# Reading substitutions in a minibinder for a TetR-type protein

The target is an HTH tetR-type domain-containing protein from Chryseobacterium: MARNVEFSEERAIDKAMEVFWTNGYTATSMRDLTDAMRINSSSLYNTIGDKHTLFIRCLEKYTEQRQQRFLELTQGQASALEQLKDLIKVVTLSIDQTPAACMAIKASFEMAERDPQIHSILKTDAEFSYNQVRGLLERAIAEGQLHNDLDMEATAHYIVNSFTGWYEMYILNKDKKQIQKMGDFLIKTLL

The starting binder has 65 residues: SLSDLSASELDDLADAAMEAFIASRRKRRAAGDDDDDPSPEERFLLGMIDKFWDQAFDAEEEEEQ

The predicted pose of the binder on its target:
């Protein structure tokens, strides 16, 4: 009666993801996970396995959802420049979200240097982001909205890497308008 | 008594019990026992894990006061 009548693995993974996103991998206990997922030790072992396996599933789900949302943003008839502006605005407008920042960025700092499997997932996710931004820059040039002397590789990396700094600055300053101004400045520098 | 342990100590006991459970599963699989059902000893370990977690929550509530 205090717990759900029906267990859903998908819902349980979403709860675990929120815990990992909030607390990070190292600081999350198995007890934290089972409490959030509303399962006992038998259900955890039979369904999920260990903490590392569960984290991998959560991280993969997070990155897949983020990638899908990016693809949806760039569908439709808006110009490539408008789609690029919208991408930047998704980050700046949601900068005060809870849990804070991006789970993939947080996992990169905590784990990627020492965990080859986490490193591989996050590298693939970073490459996806770079390729999508680069594709928008190439289209914007072809559409006549950006100059063709733009260093597309450096610019795409700069845009993607800027988000990490914006998440950090928001955590430190709690000033959403400051972050929005940084996004506006980035767009201005492209023009 | 378990009521004297901190939440951190109870979490350590739960972790140790989980390691013992996983080791038992591995040993059984290596010996050709592919039965997915836990043994009586494995069921006991799972029960202790749940008990340690329940008591760790109680200990946390006392520490927060």

The target site comprises the helical residues Met30, Arg31, Thr34, Ser41, Ser42, Tyr45, Asn46 and Lys51, and the loop residues Thr28, Ser29, Gly49 and Asp50. All structures and binding outcomes here are computed, not measured.

Every substitution is in the binder. Each variant is compared with the parent sequence, the best design up to that point. The first parent is the starting binder, which has no reliable placement on the target.

## Variant 1

Is p.Trp53Met/p.Gln55Glu likely to make the binder stickier toward the target? Both original residues lie in helix 2, without established partners.

Prediction: No, likely less sticky. A flexible thioether replaces the indole and an acid replaces the amide, but no dependable interface emerges to explain the decline.

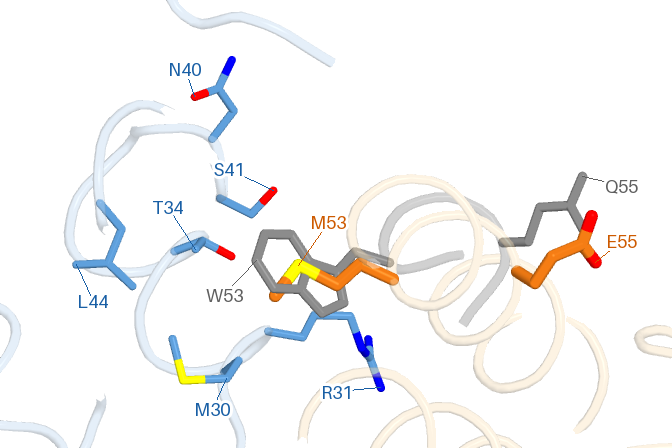
The p.Trp53Met/p.Gln55Glu substitutions, with old side chains gray, new ones orange, and target residues including Met30, Arg31 and Ser41 blue. Throughout, dashed lines are the polar contacts of just the one model drawn; some don't hold up in repeat predictions, and the text doesn't count them.

## Variant 2

Is p.Phe21Tyr/p.Arg25Asn/p.Ile49Leu/p.Glu60Gln bad news for binding? Binder Phe21 and Arg25 sit in helix 1, Ile49 and Glu60 in helix 2, all with unknown contacts.

Prediction: Yes, binding is expected to suffer. Two charged side chains become neutral, but the placement stays uncertain, as does the cause.

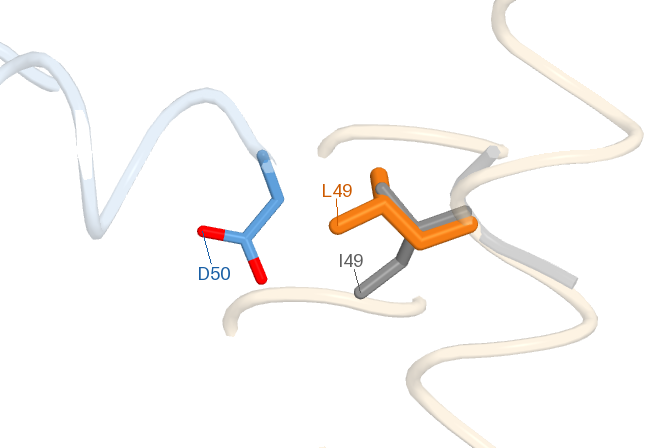
The p.Ile49Leu substitution with target Asp50, binders superposed.

## Variant 3

Is complex formation favoured or disfavoured by p.Phe21Trp/p.Ile49His/p.Trp53Ser/p.Phe57Glu? The outgoing residues are hydrophobic and have no assigned partners.

Prediction: Disfavoured. Helix 2 loses much nonpolar surface, which might matter for folding or binding, though there is no trustworthy complex to check this against.

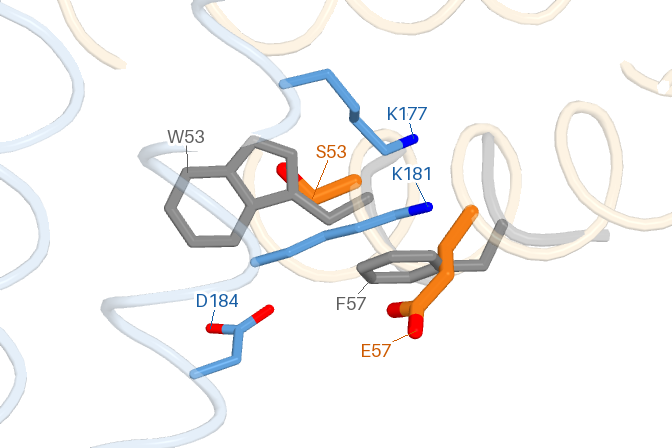
The p.Trp53Ser/p.Phe57Glu substitutions with target Lys177, Lys181 and Asp184, binders superposed.

## Variant 4

Is p.Phe21Met/p.Arg25Gln/p.Leu46Trp/p.Phe57Ser likely to make the binder stickier? It alters both helices at positions with unresolved contacts.

Prediction: No, likely less sticky. Aromatic bulk leaves positions 21 and 57 and arrives at 46 without settling the binder. No single substitution can be blamed.

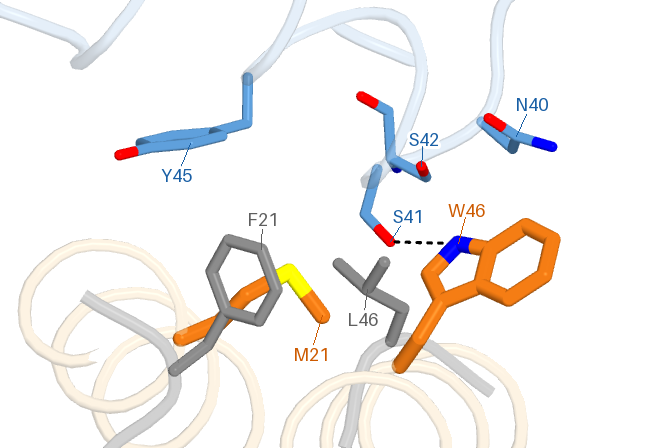
The p.Phe21Met/p.Leu46Trp substitutions with target Asn40, Ser41, Ser42 and Tyr45.

## Variant 5

Does p.Arg25Ile/p.Ile49Val/p.Asp50Phe/p.Ala56Val spell trouble for binding? What these helical residues touch in the parent is unknown.

Prediction: Yes, modelled binding suffers. Trading charges for greasy side chains yields no clear docking position, suggesting that hydrophobicity alone is not enough.

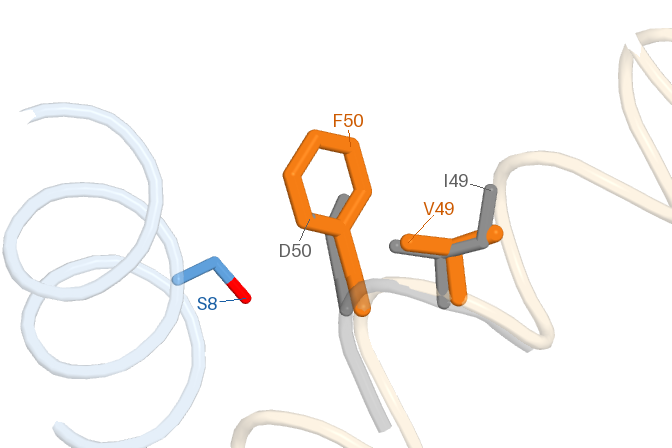
The p.Ile49Val/p.Asp50Phe substitutions with target Ser8, binders superposed.

## Variant 6

Is complex formation favoured or disfavoured by p.Arg25Lys/p.Phe57Arg? It keeps a positive charge in helix 1 and adds one in helix 2, replacing residues with no known partners.

Prediction: Neither; formation is about the same. The placement remains doubtful, but the result hints that binder Phe57 is dispensable. The parent sequence is retained.

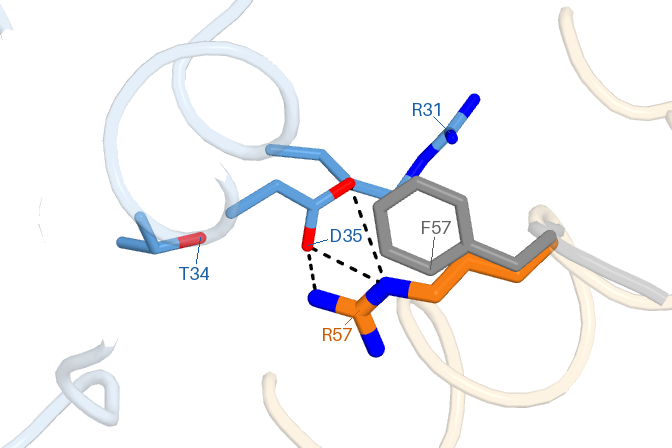
The p.Phe57Arg substitution with target Arg31, Thr34 and Asp35.

## Variant 7

Is p.Ser24His/p.Lys27Arg/p.Arg29Lys/p.Trp53Phe likely to make the binder stickier? The first three positions lie in helix 1, the last in helix 2, and none has defined contacts.

Prediction: No, likely less sticky. The exchanges mostly preserve charge or aromatic character, and the uncertain structure offers no explanation.

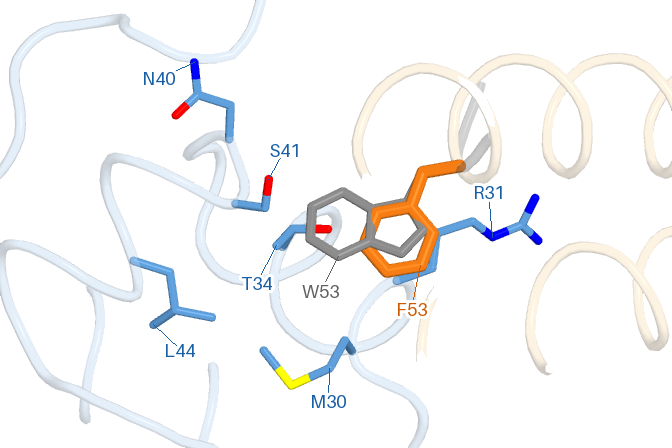
The p.Trp53Phe substitution with target Met30, Arg31, Thr34 and Ser41.

## Variant 8

Is p.Ala7Phe/p.Asp50Thr/p.Phe57Tyr/p.Glu60Ala bad news for binding? Binder Ala7 lies early in helix 1 and the others in helix 2, their partners undetermined.

Prediction: Yes, computed binding weakens. Helix 2 loses two acids, but without a credible interface their role cannot be separated from the other changes.

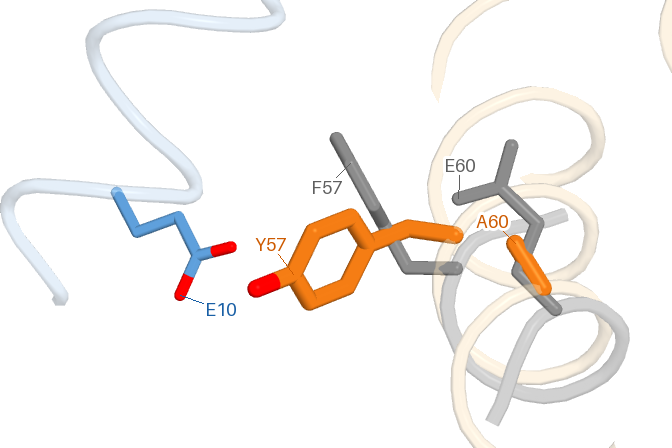
The p.Phe57Tyr/p.Glu60Ala substitutions with target Glu10, binders superposed.

## Variant 9

Is complex formation favoured or disfavoured by p.Leu10Thr/p.Trp53Met? It shrinks one hydrophobic residue in each helix, neither with established contacts.

Prediction: Disfavoured. The binder still has no firm position. Threonine suits helices less well than leucine, which may contribute.

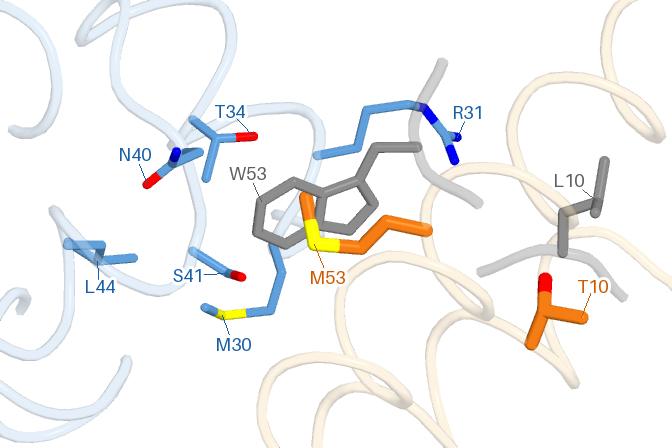
The p.Leu10Thr/p.Trp53Met substitutions with target Met30, Arg31, Thr34 and Ser41.

## Variant 10

Is p.Leu46Ser/p.Asp50Gln/p.Ala56Tyr/p.Glu60Gln likely to make the binder stickier? All four positions lie along helix 2, with unknown partners.

Prediction: No, likely less sticky. The helix sheds negative charge and a leucine while gaining a bulky ring, but no reliable contacts reveal which matters.

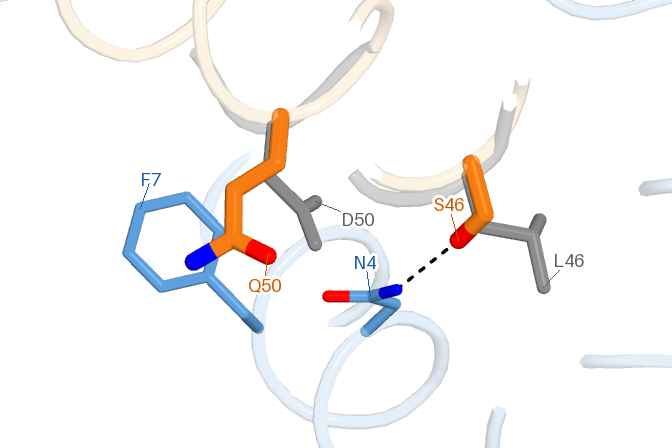
The p.Leu46Ser/p.Asp50Gln substitutions with target Asn4 and Phe7, binders superposed.

## Variant 11

Does p.Leu46Gln/p.Trp53Gln spell trouble for binding? Two hydrophobic helix 2 residues, their contacts unresolved, become polar amides.

Prediction: Yes, binding is expected to suffer. Lost nonpolar packing is a plausible cause, although the docking remains too uncertain to show it.

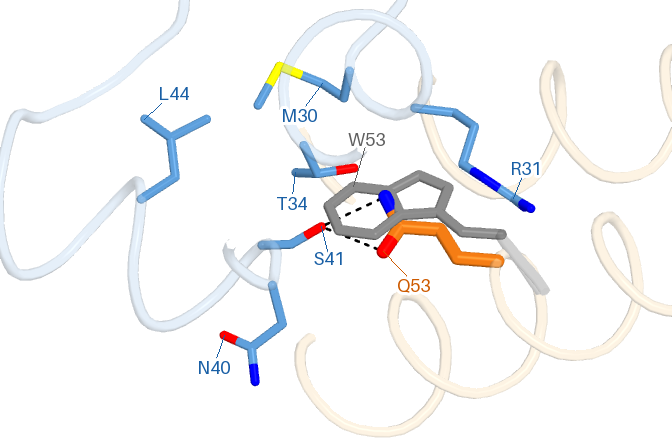
The p.Trp53Gln substitution with target Met30, Arg31, Thr34 and Ser41.

## Variant 12

Is complex formation favoured or disfavoured by p.Ala16Thr/p.Ile22Val/p.Pro38Tyr/p.Phe57Asn? In the parent, still the unplaced starting binder, Ala16 and Ile22 occupy helix 1, Pro38 the loop and Phe57 helix 2.

Prediction: Favoured. A defined interface appears. Binder Tyr38 hydrogen-bonds to target Asn46, and binder Asn57 to target Arg31 and Asp35. Binder Val22 only grazes target Tyr45, while Thr16 has no lasting partner.

The new hydrogen bonds, which proline and phenylalanine side chains cannot supply, may anchor the binder, though no substitution is tested alone. This variant becomes the parent sequence.

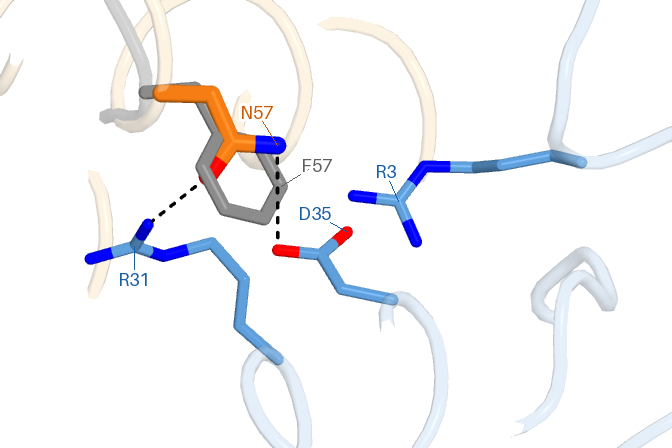
The p.Phe57Asn substitution with target Arg3, Arg31 and Asp35.

## Variant 13

Is p.Phe21Tyr/p.Tyr38Trp/p.Ile49Leu/p.Glu60Lys likely to make the binder stickier? Binder Phe21 and Ile49 rest against target Tyr45 and Ser41, respectively. Binder Tyr38 hydrogen-bonds to target Asn46, and Glu60 forms a salt bridge with target Arg31.

Prediction: No, likely far less sticky. The binder loses its defined placement. Lysine at 60 may repel target Arg31, and tryptophan at 38 lacks tyrosine's hydroxyl, but the individual effects are unresolved.

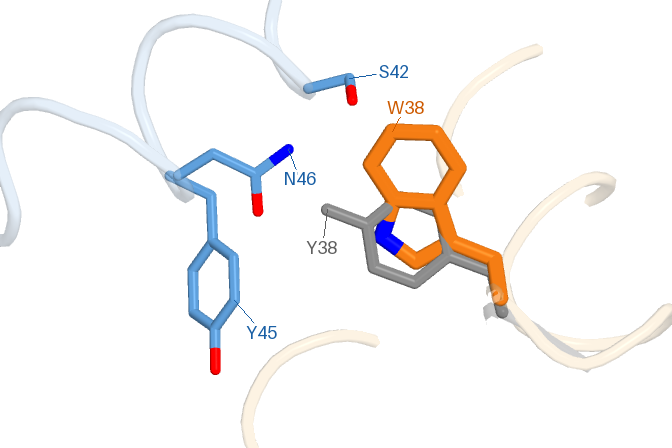
The p.Tyr38Trp substitution, overlaid on the parent's pose, with target Ser42, Tyr45 and Asn46.

## Variant 14

Is p.Phe21Ala/p.Trp53Met bad news for binding? Binder Phe21 leans on target Tyr45, while Trp53 lies against target Met30, Arg31, Thr34 and Ser41.

Prediction: No, good news: predicted binding rises sharply. Binder Ala21 still touches target Tyr45 and adds a backbone hydrogen bond to it. Binder Met53 keeps contact with target Met30, Arg31 and Thr34.

The binder also shifts. Its Asp11 meets target Ser29, its Met18 meets target Met30, and its Asp15 forms a salt bridge with target Lys51. Its Leu46 gives up contacts with target Ser41 and Ser42.

Smaller side chains may let helix 1 settle against the target. Because p.Trp53Met also appears in the poorer variants 1 and 9, any benefit from it probably depends on context. Both substitutions pass into the parent sequence.

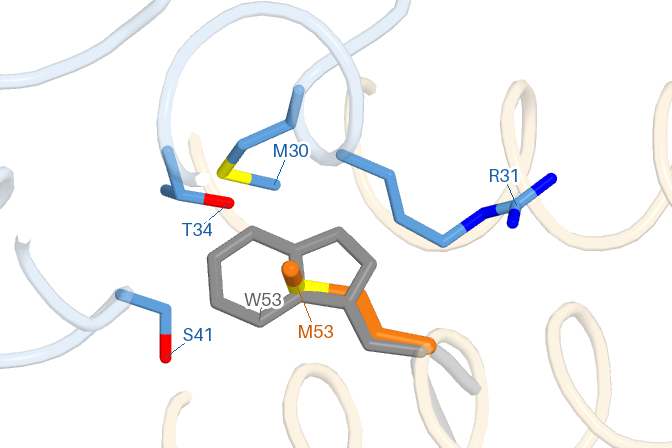
The p.Trp53Met substitution with target Met30, Arg31, Thr34 and Ser41, binders superposed.

## Variant 15

Is complex formation favoured or disfavoured by p.Glu42Leu/p.Glu60Gln? In helix 2, binder Glu42 touches and hydrogen-bonds to target Tyr45, while Glu60 pairs with target Arg31.

Prediction: Strongly disfavoured. The complex can no longer be modelled reliably. Leucine's side chain cannot hydrogen-bond and neutral glutamine cannot form a salt bridge, so either loss, or both, could be responsible.

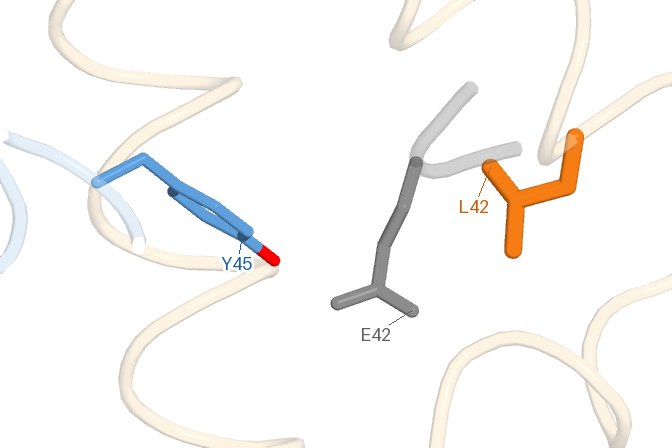
The p.Glu42Leu substitution, overlaid on the parent's pose, with target Tyr45.

## Variant 16

Is p.Glu19Ser/p.Asp58Lys likely to make the binder stickier? Binder Glu19 in helix 1 sits against target Asp50, while Asp58 in helix 2 has no persistent target contact.

Prediction: Yes, likely stickier. Binder Ser19 hydrogen-bonds to target Asp50, plausibly replacing repulsion between acids with attraction. Binder Lys58 also lacks a steady partner, though an indirect contribution remains possible. Both substitutions are kept.

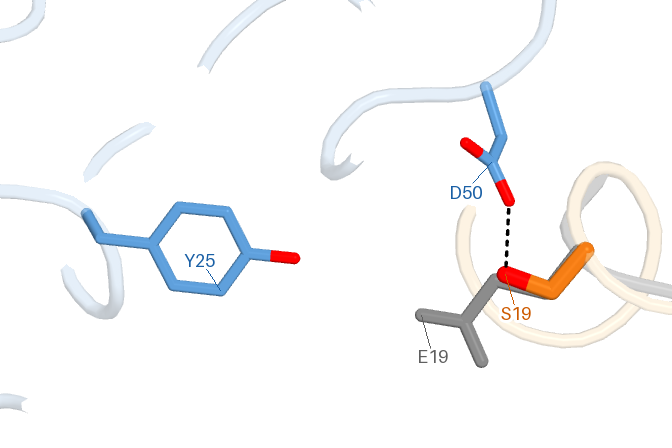
The p.Glu19Ser substitution with target Tyr25 and Asp50.

## What this target wants from a binder

The best design overall is variant 16: SLSDLSASELDDLADTAMSAAVASRRKRRAAGDDDDDYSPEERFLLGMIDKFMDQANKAEEEEEQ

It carries p.Ala16Thr/p.Glu19Ser/p.Phe21Ala/p.Ile22Val/p.Pro38Tyr/p.Trp53Met/p.Phe57Asn/p.Asp58Lys. Its interface is confidently modelled, and its predicted binding is far better than that of the starting binder.

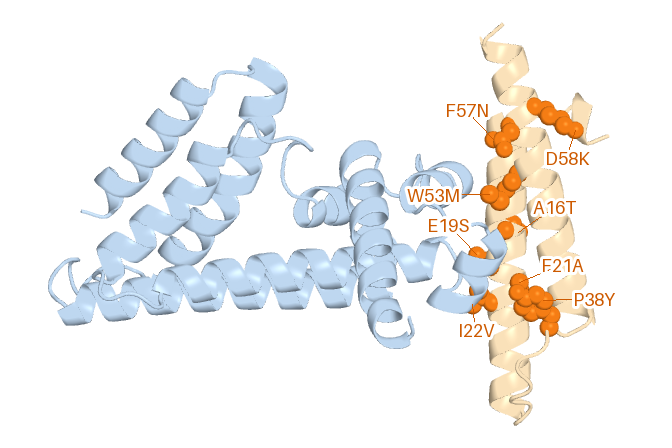
The whole final complex, with the target pale blue, the binder pale orange, and side chains that differ from the start as orange spheres.

The predictions favour a binder that surrounds target Tyr45, here using Met18, Ala21, Val22, Arg25, Tyr38, Glu42 and Leu46. They favour a small residue at binder position 21 together with flexible methionine at 53, which finally rests against target Met30, Arg31 and Ser41.

Around that packing, the preferred design matches charge. Binder Asp11 and Glu60 pair with target Arg31, and binder Asp15 with target Lys51. Hydrogen bonds link binder Ser19 to target Asp50, binder Tyr38 to target Asn46, binder Asp50 to target Ser41, and binder Asn57 to target Arg31.

In the binder, the predictions argue against removing the acids at 42 and 60, putting tryptophan at 38, keeping large aromatics at both 21 and 53, or leaving an acid at 19. Each of these preferences is inferred from substitutions made in groups.